Client: The target is a putative transcriptional regulator from Bacillales.

Target sequence: MNKFTIDDLSKKLNISKSKLRYYEKIKLIEKIERDETNNRVYSEKDFELINLIVCMRNLGISIKEIKKYIEDSLISDYSLKQILQEHKKALEIKITEYKKYIQNIDNKIGNL

Starting nanobody, numbered sequentially along its chain: QWQLVESGGGLVQAGGSLRLSCTASGFTLSNFTNGWYRQTAGNEREWVAFIFLTGFLNYADSVKGRFTISRDNAKNTVYLQMNSLKPEDTAVYYCAAFRIRRSSSSSDDDYYWGQGTPVTVSS

This is the structural model for those sequences.
Amino acid sequence: MNKFTIDDLSKKLNISKSKLRYYEKIKLIEKIERDETNNRVYSEKDFELINLIVCMRNLGISIKEIKKYIEDSLISDYSLKQILQEHKKALEIKITEYKKYIQNIDNKIGNL
Amino acid sequence: QWQLVESGGGLVQAGGSLRLSCTASGFTLSNFTNGWYRQTAGNEREWVAFIFLTGFLNYADSVKGRFTISRDNAKNTVYLQMNSLKPEDTAVYYCAAFRIRRSSSSSDDDYYWGQGTPVTVSS
């Protein structure tokens, strides 16, 4: 029997149990099995999906975006590469916008 | 034709080492989560080690610190380096590849299995 407890996932993925419960509450993770004492039981597929979610969160991808990505598609190395490439492009655009704001702020300061 | 072929099993004395190899043909191994499982007679297969799509490595407590999983994408091959072997590591070792679905429900049809390579650790 190769199942994981919520404590196992919390320790292995460095994520709080309350955050794991929250992800289930908001349906970011679904269909988590329960044992006969009503404790959550995670499969290796559950574990990998949660690891993927934690990875995306650590890279600055919003819960809303993650929910959209996992709701309608198979997650594979190809799909993950596309998601990360698009997110990187979005971050690069944001960097350019922020650099413009910083330049505009510098100009305003210089005219005071 | 999709195939996983294990090699590197055999007979080894306790304290010894073996390196298992698993080469995929017909598909790209890195498009999947890759893992090693083992099975003793009369028992269910149990996972030993995984490489997730994110690169995350996970080991069963019974092998942590002794076994190392790795992958060479250019050779389309995943390895299990087994050190400090014990008689209780005696099993048939299976390579597996599986994919994440957006629903985390179990489905055995998402797994691709090798035929297994026997490992015997004598005391």

Consultant: Every structure and binding change here comes from a computational model, not from measurement.

Client: What does Arg99→Glu/Tyr111→Ile do for the binder?

Consultant: Both sit in CDR3. Arg99 grazes target Lys45 and Leu74, while Tyr111 hydrogen-bonds to target Glu44 and rests against Lys45. The pair brings a large predicted loss, with no reliable pose. Isoleucine cannot replace the tyrosine's hydrogen bond, but the charge reversal at 99 may also matter.

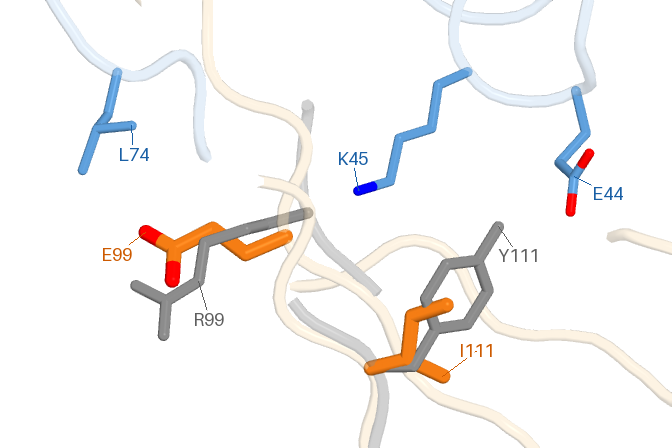
Arg99→Glu/Tyr111→Ile is overlaid on the earlier pose near target Glu44, Lys45 and Leu74, with old side chains gray, new ones orange and target residues blue. Here and below, any dashes link polar atoms that lie close in one sampled model; the discussion ignores those that don't recur across predictions.

Client: And Arg102→Thr/Ser104→His, in the same loop?

Consultant: Arg102 lies against target Ile70 and Glu71, and Ser104 hydrogen-bonds to target Asp46 and the Glu30 backbone. Computed binding goes down sharply, and the binder's placement is uncertain. Threonine may lack the reach or histidine may be too bulky; this round cannot separate them.

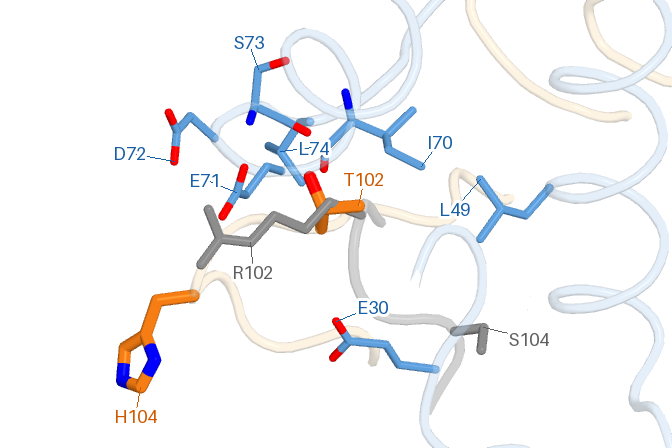
Arg102→Thr/Ser104→His is overlaid on the earlier pose near target Glu30, Ile70 and Glu71.

Client: What about Asn58→Tyr in CDR2?

Consultant: Asn58 hydrogen-bonds to target Lys12 and touches Phe47. The variant is a much poorer predicted binder, without a dependable pose. The larger ring may fit badly among its present neighbours.

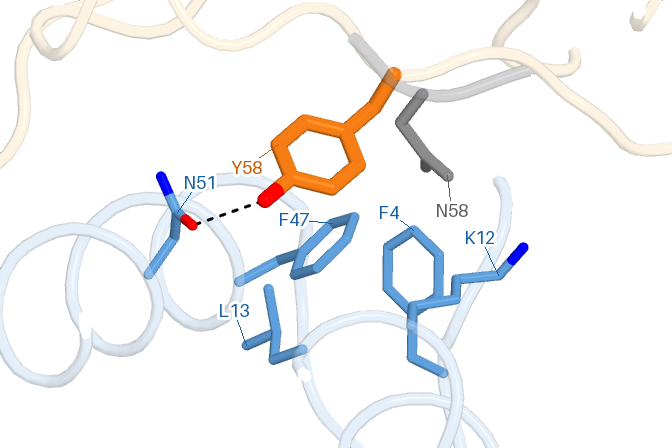
Asn58→Tyr appears beside target Lys12, Leu13 and Phe47.

Client: How does Ile100→Leu fare?

Consultant: This CDR3 isoleucine nestles against target Glu48, Leu49 and Ile75. The calculation disfavors the substitution, so the starting design remains the current lead. Leucine is similarly hydrophobic but branches differently, and there is no trustworthy pose to explain the loss.

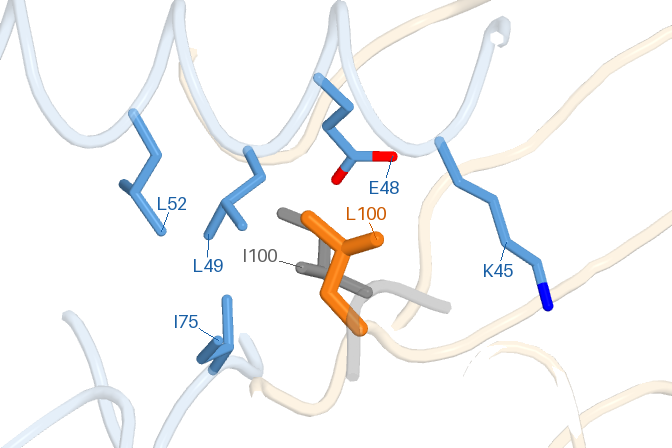
Ile100→Leu is shown among target Glu48, Leu49 and Ile75.

Client: What happens with Phe50→Asn/Ile100→Leu?

Consultant: Phe50, in CDR2, leans on target Glu44, and Ile100 has the contacts just described. Together they give a predicted gain, and this becomes the current lead. Asn50 only brushes Glu44, while Leu100 keeps the isoleucine's neighbours and adds a backbone-to-backbone hydrogen bond with target Ile75. Some contacts disappear, including binder Trp47's backbone bond to target Asn2. Comparison with the previous round suggests Asn50 helps alongside Leu100, though its own contacts do not explain why.

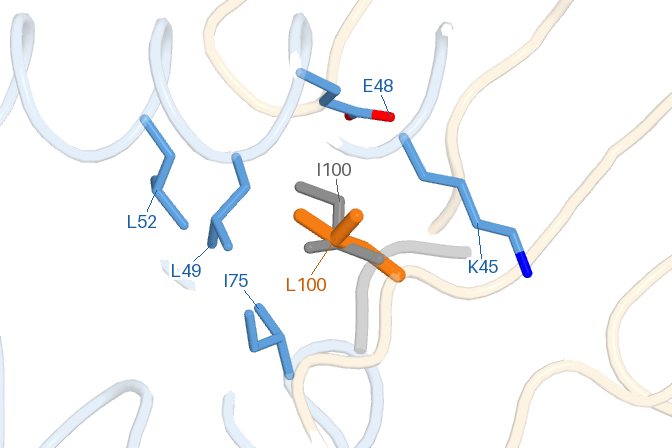
Ile100→Leu is drawn with target Lys45, Glu48, Leu49, Leu52 and Ile75.

Client: From there, what about Arg101→Leu?

Consultant: Arg101, in CDR3, makes only glancing contact with target Leu74. Computed binding goes down. Leu101 reaches target Ile70, but binder Arg102 loses the salt bridge it makes to target Glu30 in the current lead. That loss plausibly outweighs the added hydrophobic contact.

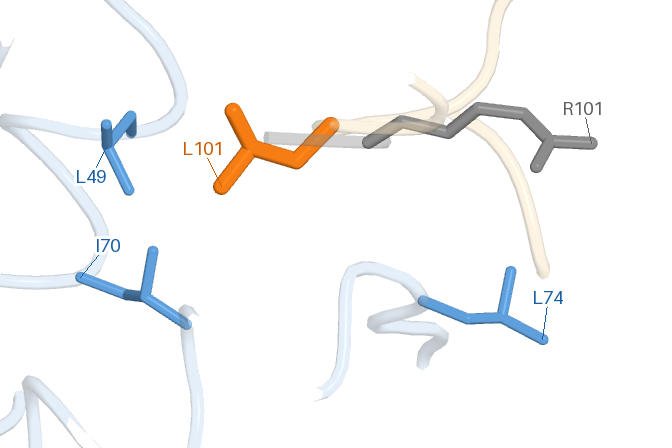
Arg101→Leu appears near target Leu49, Ile70 and Leu74.

Client: And Thr54→Ile/Phe56→Lys, in CDR2?

Consultant: Thr54 hydrogen-bonds to target Asn51 and also touches Leu52 and Cys55. Phe56 covers target Leu13, Phe47 and Asn51. This variant is far less likely to bind, by the model, and has no settled pose. Removing a hydroxyl and putting a charge by a hydrophobic patch could each contribute.

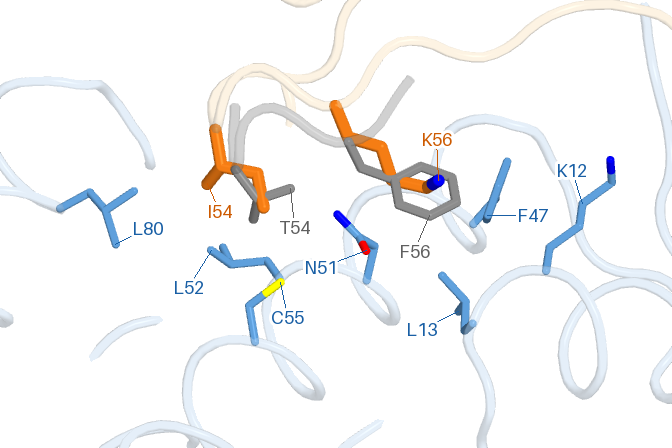
Thr54→Ile/Phe56→Lys is shown with target Leu13, Phe47, Asn51 and Cys55.

Client: What does Thr54→Ser do?

Consultant: Threonine offers a hydroxyl to target Asn51 and carries a methyl group, with target Leu52 and Cys55 alongside. The predicted loss is large, and no clear pose emerges. Since serine keeps the hydroxyl, the methyl probably matters, either filling space or holding the hydroxyl in position.

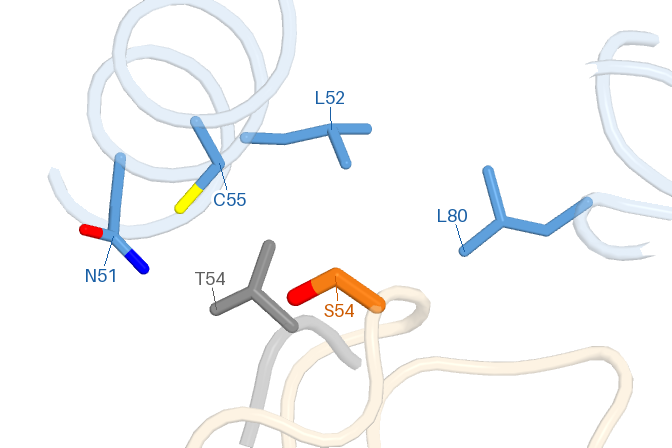
Thr54→Ser sits beside target Asn51, Leu52 and Cys55.

Client: How about Phe56→Val?

Consultant: The ring being replaced spans target Leu13, Phe47 and Asn51. The result is a poorer predicted binder. Val56 just skims Asn51, so it seems too short to cover the patch, and a new contact between binder Arg102 and target Leu28 does not compensate.

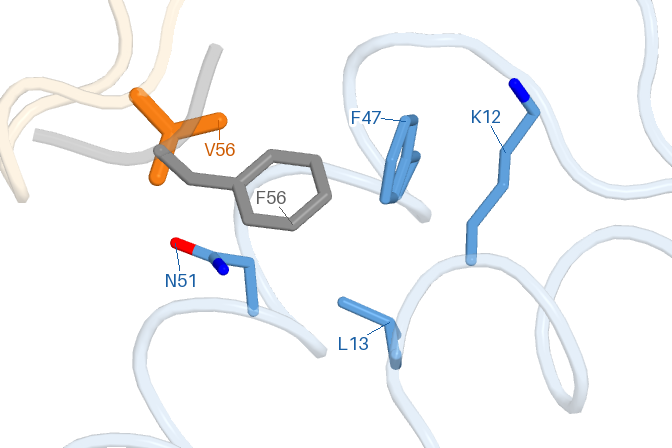
Phe56→Val is drawn near target Leu13, Phe47 and Asn51.

Client: And Phe52→Gln?

Consultant: Phe52, in CDR2, lies across target Phe47, Glu48 and Asn51. Glutamine is strongly disfavored by the calculation, leaving no reliable placement. A flexible polar side chain probably cannot match a flat ring against this helix.

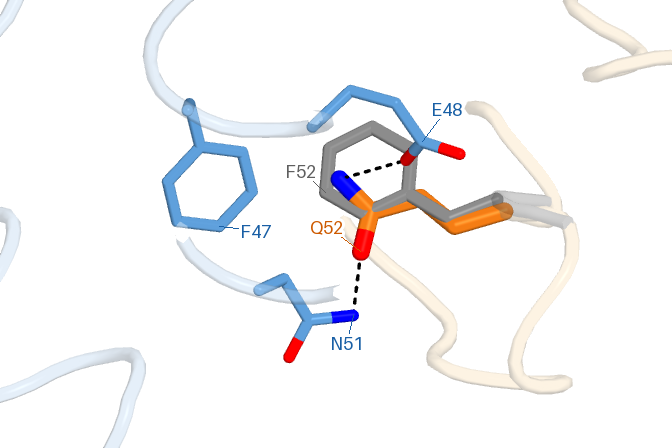
Phe52→Gln faces target Phe47, Glu48 and Asn51.

Client: What comes of Phe52→Leu/Asn58→Phe?

Consultant: Phe52 has those same helix contacts, and Asn58 bonds to target Lys12 beside Phe47. Computed binding falls steeply, and the pose is unresolved. Losing the ring at 52 would fit the previous round, but neither substitution is isolated.

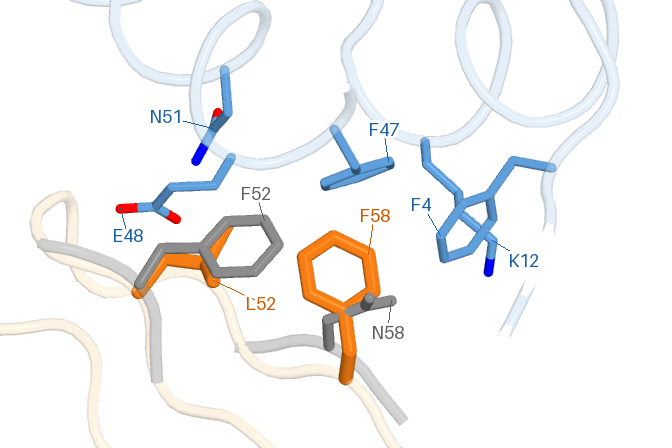
Phe52→Leu/Asn58→Phe appears with target Lys12, Phe47, Glu48 and Asn51.

Client: What about Asn31→Leu/Phe52→Ile?

Consultant: Asn31, in CDR1, hardly reaches target Ser76, whereas Phe52 sits against the helix. There is a large predicted loss and no credible pose. Position 52 is the likelier cause, given its other variants, though Leu31 may share the blame.

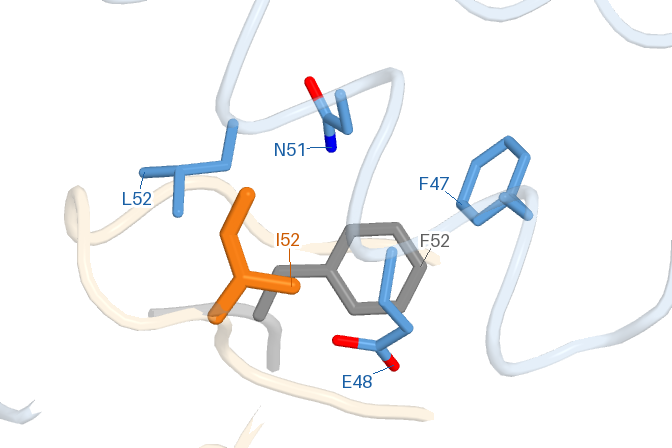
Phe52→Ile is shown against target Phe47, Glu48, Asn51 and Leu52.

Client: How does Phe56→Asp/Asn58→Phe fare?

Consultant: In the current lead, Phe56 covers target Leu13, Phe47 and Asn51, while Asn58 meets target Lys12 and Phe47. Computed binding goes up, and both substitutions carry forward. Phe58 now covers all of those target residues, and Asp56 hydrogen-bonds to Asn51. Binder Trp47 regains its backbone bond to target Asn2 and also touches Lys12 and Phe47. The aromatic role appears to pass from 56 to 58, freeing 56 for a polar contact, although neither substitution earns the credit alone. The earlier rings at 58 may have competed with Phe56 for this patch.

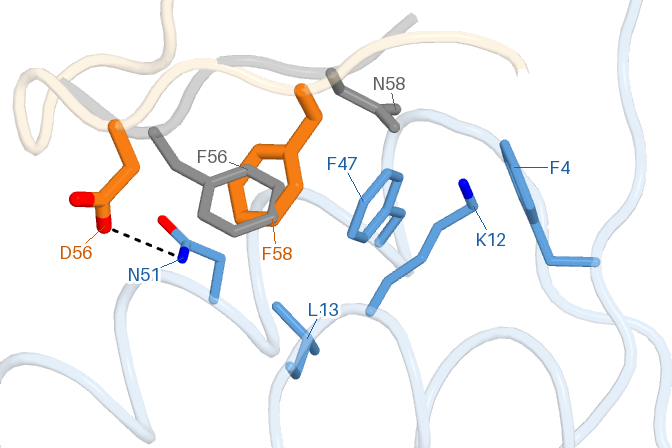
Phe56→Asp/Asn58→Phe is drawn with target Lys12, Leu13, Phe47 and Asn51.

Client: What does Asn50→Phe do in that design?

Consultant: Asn50 has no lasting target contact there. Restoring phenylalanine makes a better predicted binder, which becomes the current lead. Phe50 rests on target Glu44 and Phe47, while binder Trp47 gives up its Phe47 contact. The ring may fill space more effectively with the rearranged CDR2. Asparagine is favored in the earlier setting, so the preference seems to depend on the neighbours.

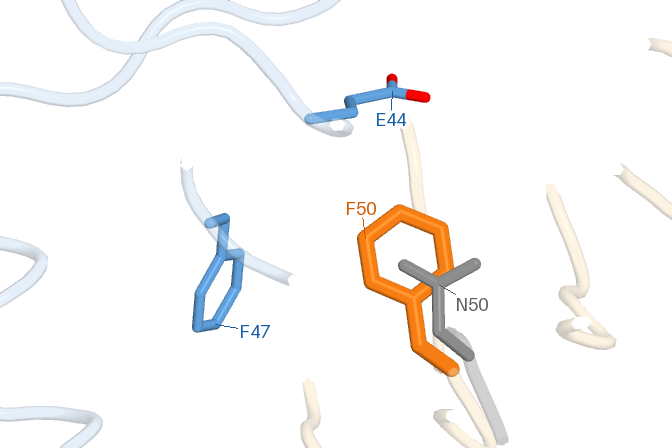
Asn50→Phe appears beside target Glu44 and Phe47.

Client: And Phe58→Asp?

Consultant: Phe58 lies over target Lys12, Leu13, Phe47 and Asn51. By the model, the variant is much less likely to bind, and it lacks a firm pose. Aspartate could in principle pair with Lys12, but it probably leaves the hydrophobic patch uncovered.

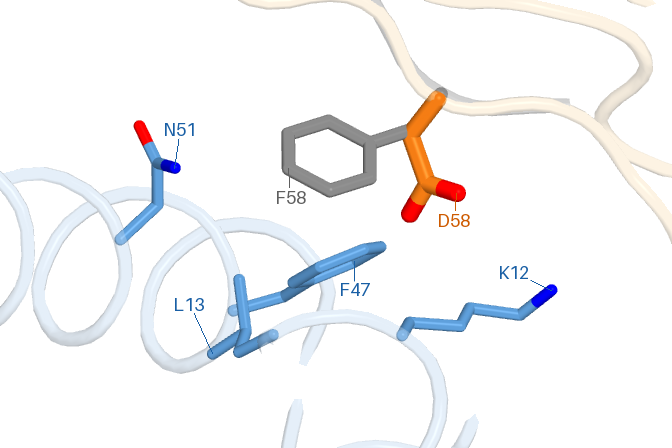
Phe58→Asp is overlaid on the earlier pose near target Lys12, Leu13, Phe47 and Asn51.

Client: What about Asp56→Gly/Arg102→Met?

Consultant: Asp56 hydrogen-bonds to target Asn51. Arg102 forms a salt bridge with target Glu30, bonds to the Leu28 backbone and touches Ile70. The calculation heavily disfavors the pair and gives no dependable placement. Neither new side chain can make those polar contacts, so either could be responsible.

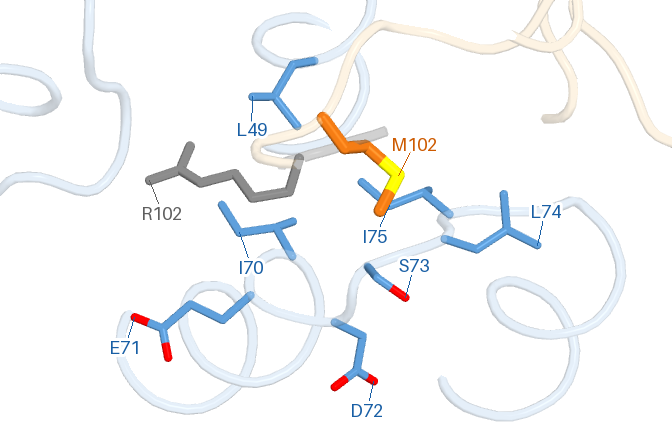
Arg102→Met is overlaid on the earlier pose near target Ile70, Glu71 and Leu74.

Client: Which design ranks highest overall?

Consultant: The one carrying Phe56→Asp/Asn58→Phe/Ile100→Leu, with Phe50 as in the start. It is a far better predicted binder than the starting design, and its modelled interface is moderately confident.

Its sequence: QWQLVESGGGLVQAGGSLRLSCTASGFTLSNFTNGWYRQTAGNEREWVAFIFLTGDLFYADSVKGRFTISRDNAKNTVYLQMNSLKPEDTAVYYCAAFRLRRSSSSSDDDYYWGQGTPVTVSS

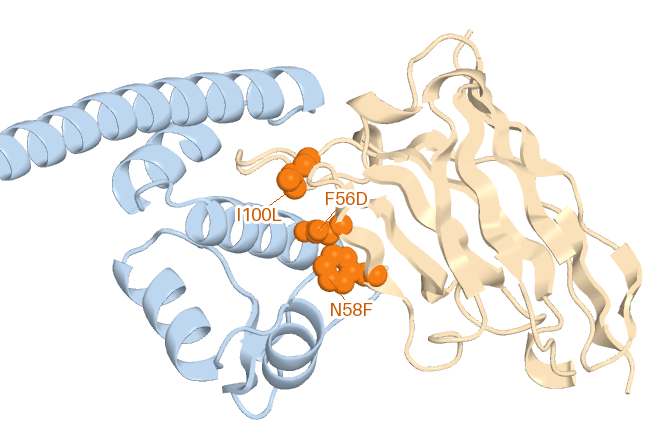
The whole complex shows the target in pale blue and the binder in pale orange, with side chains that differ from the start as orange spheres.

Client: So what does this target want from a binder?

Consultant: The predictions favor aromatic cover around target Phe47, supplied by binder Phe50, Phe52 and Phe58, with Thr54 and Asp56 hydrogen-bonding to target Asn51. Single substitutions give the strongest support to Phe52, Thr54 and Phe58.

In CDR3, the favored design sets hydrophobic Leu100 against target Leu49 and Ile75. It also pairs binder Arg102 with target Glu30, binder Asp110 with target Lys45, and binder Tyr111 with target Glu44, though no round substitutes any of these last three alone.

The predictions argue against removing the ring at 52, trimming Thr54, stripping aromatic cover from target Leu13 and Phe47, or placing rings at both 56 and 58. They also caution against disturbing Arg102's salt bridge. Binder positions 50, 56, 58 and 100 are best judged in combination, because the same residue can feature in a predicted gain or a loss depending on what accompanies it.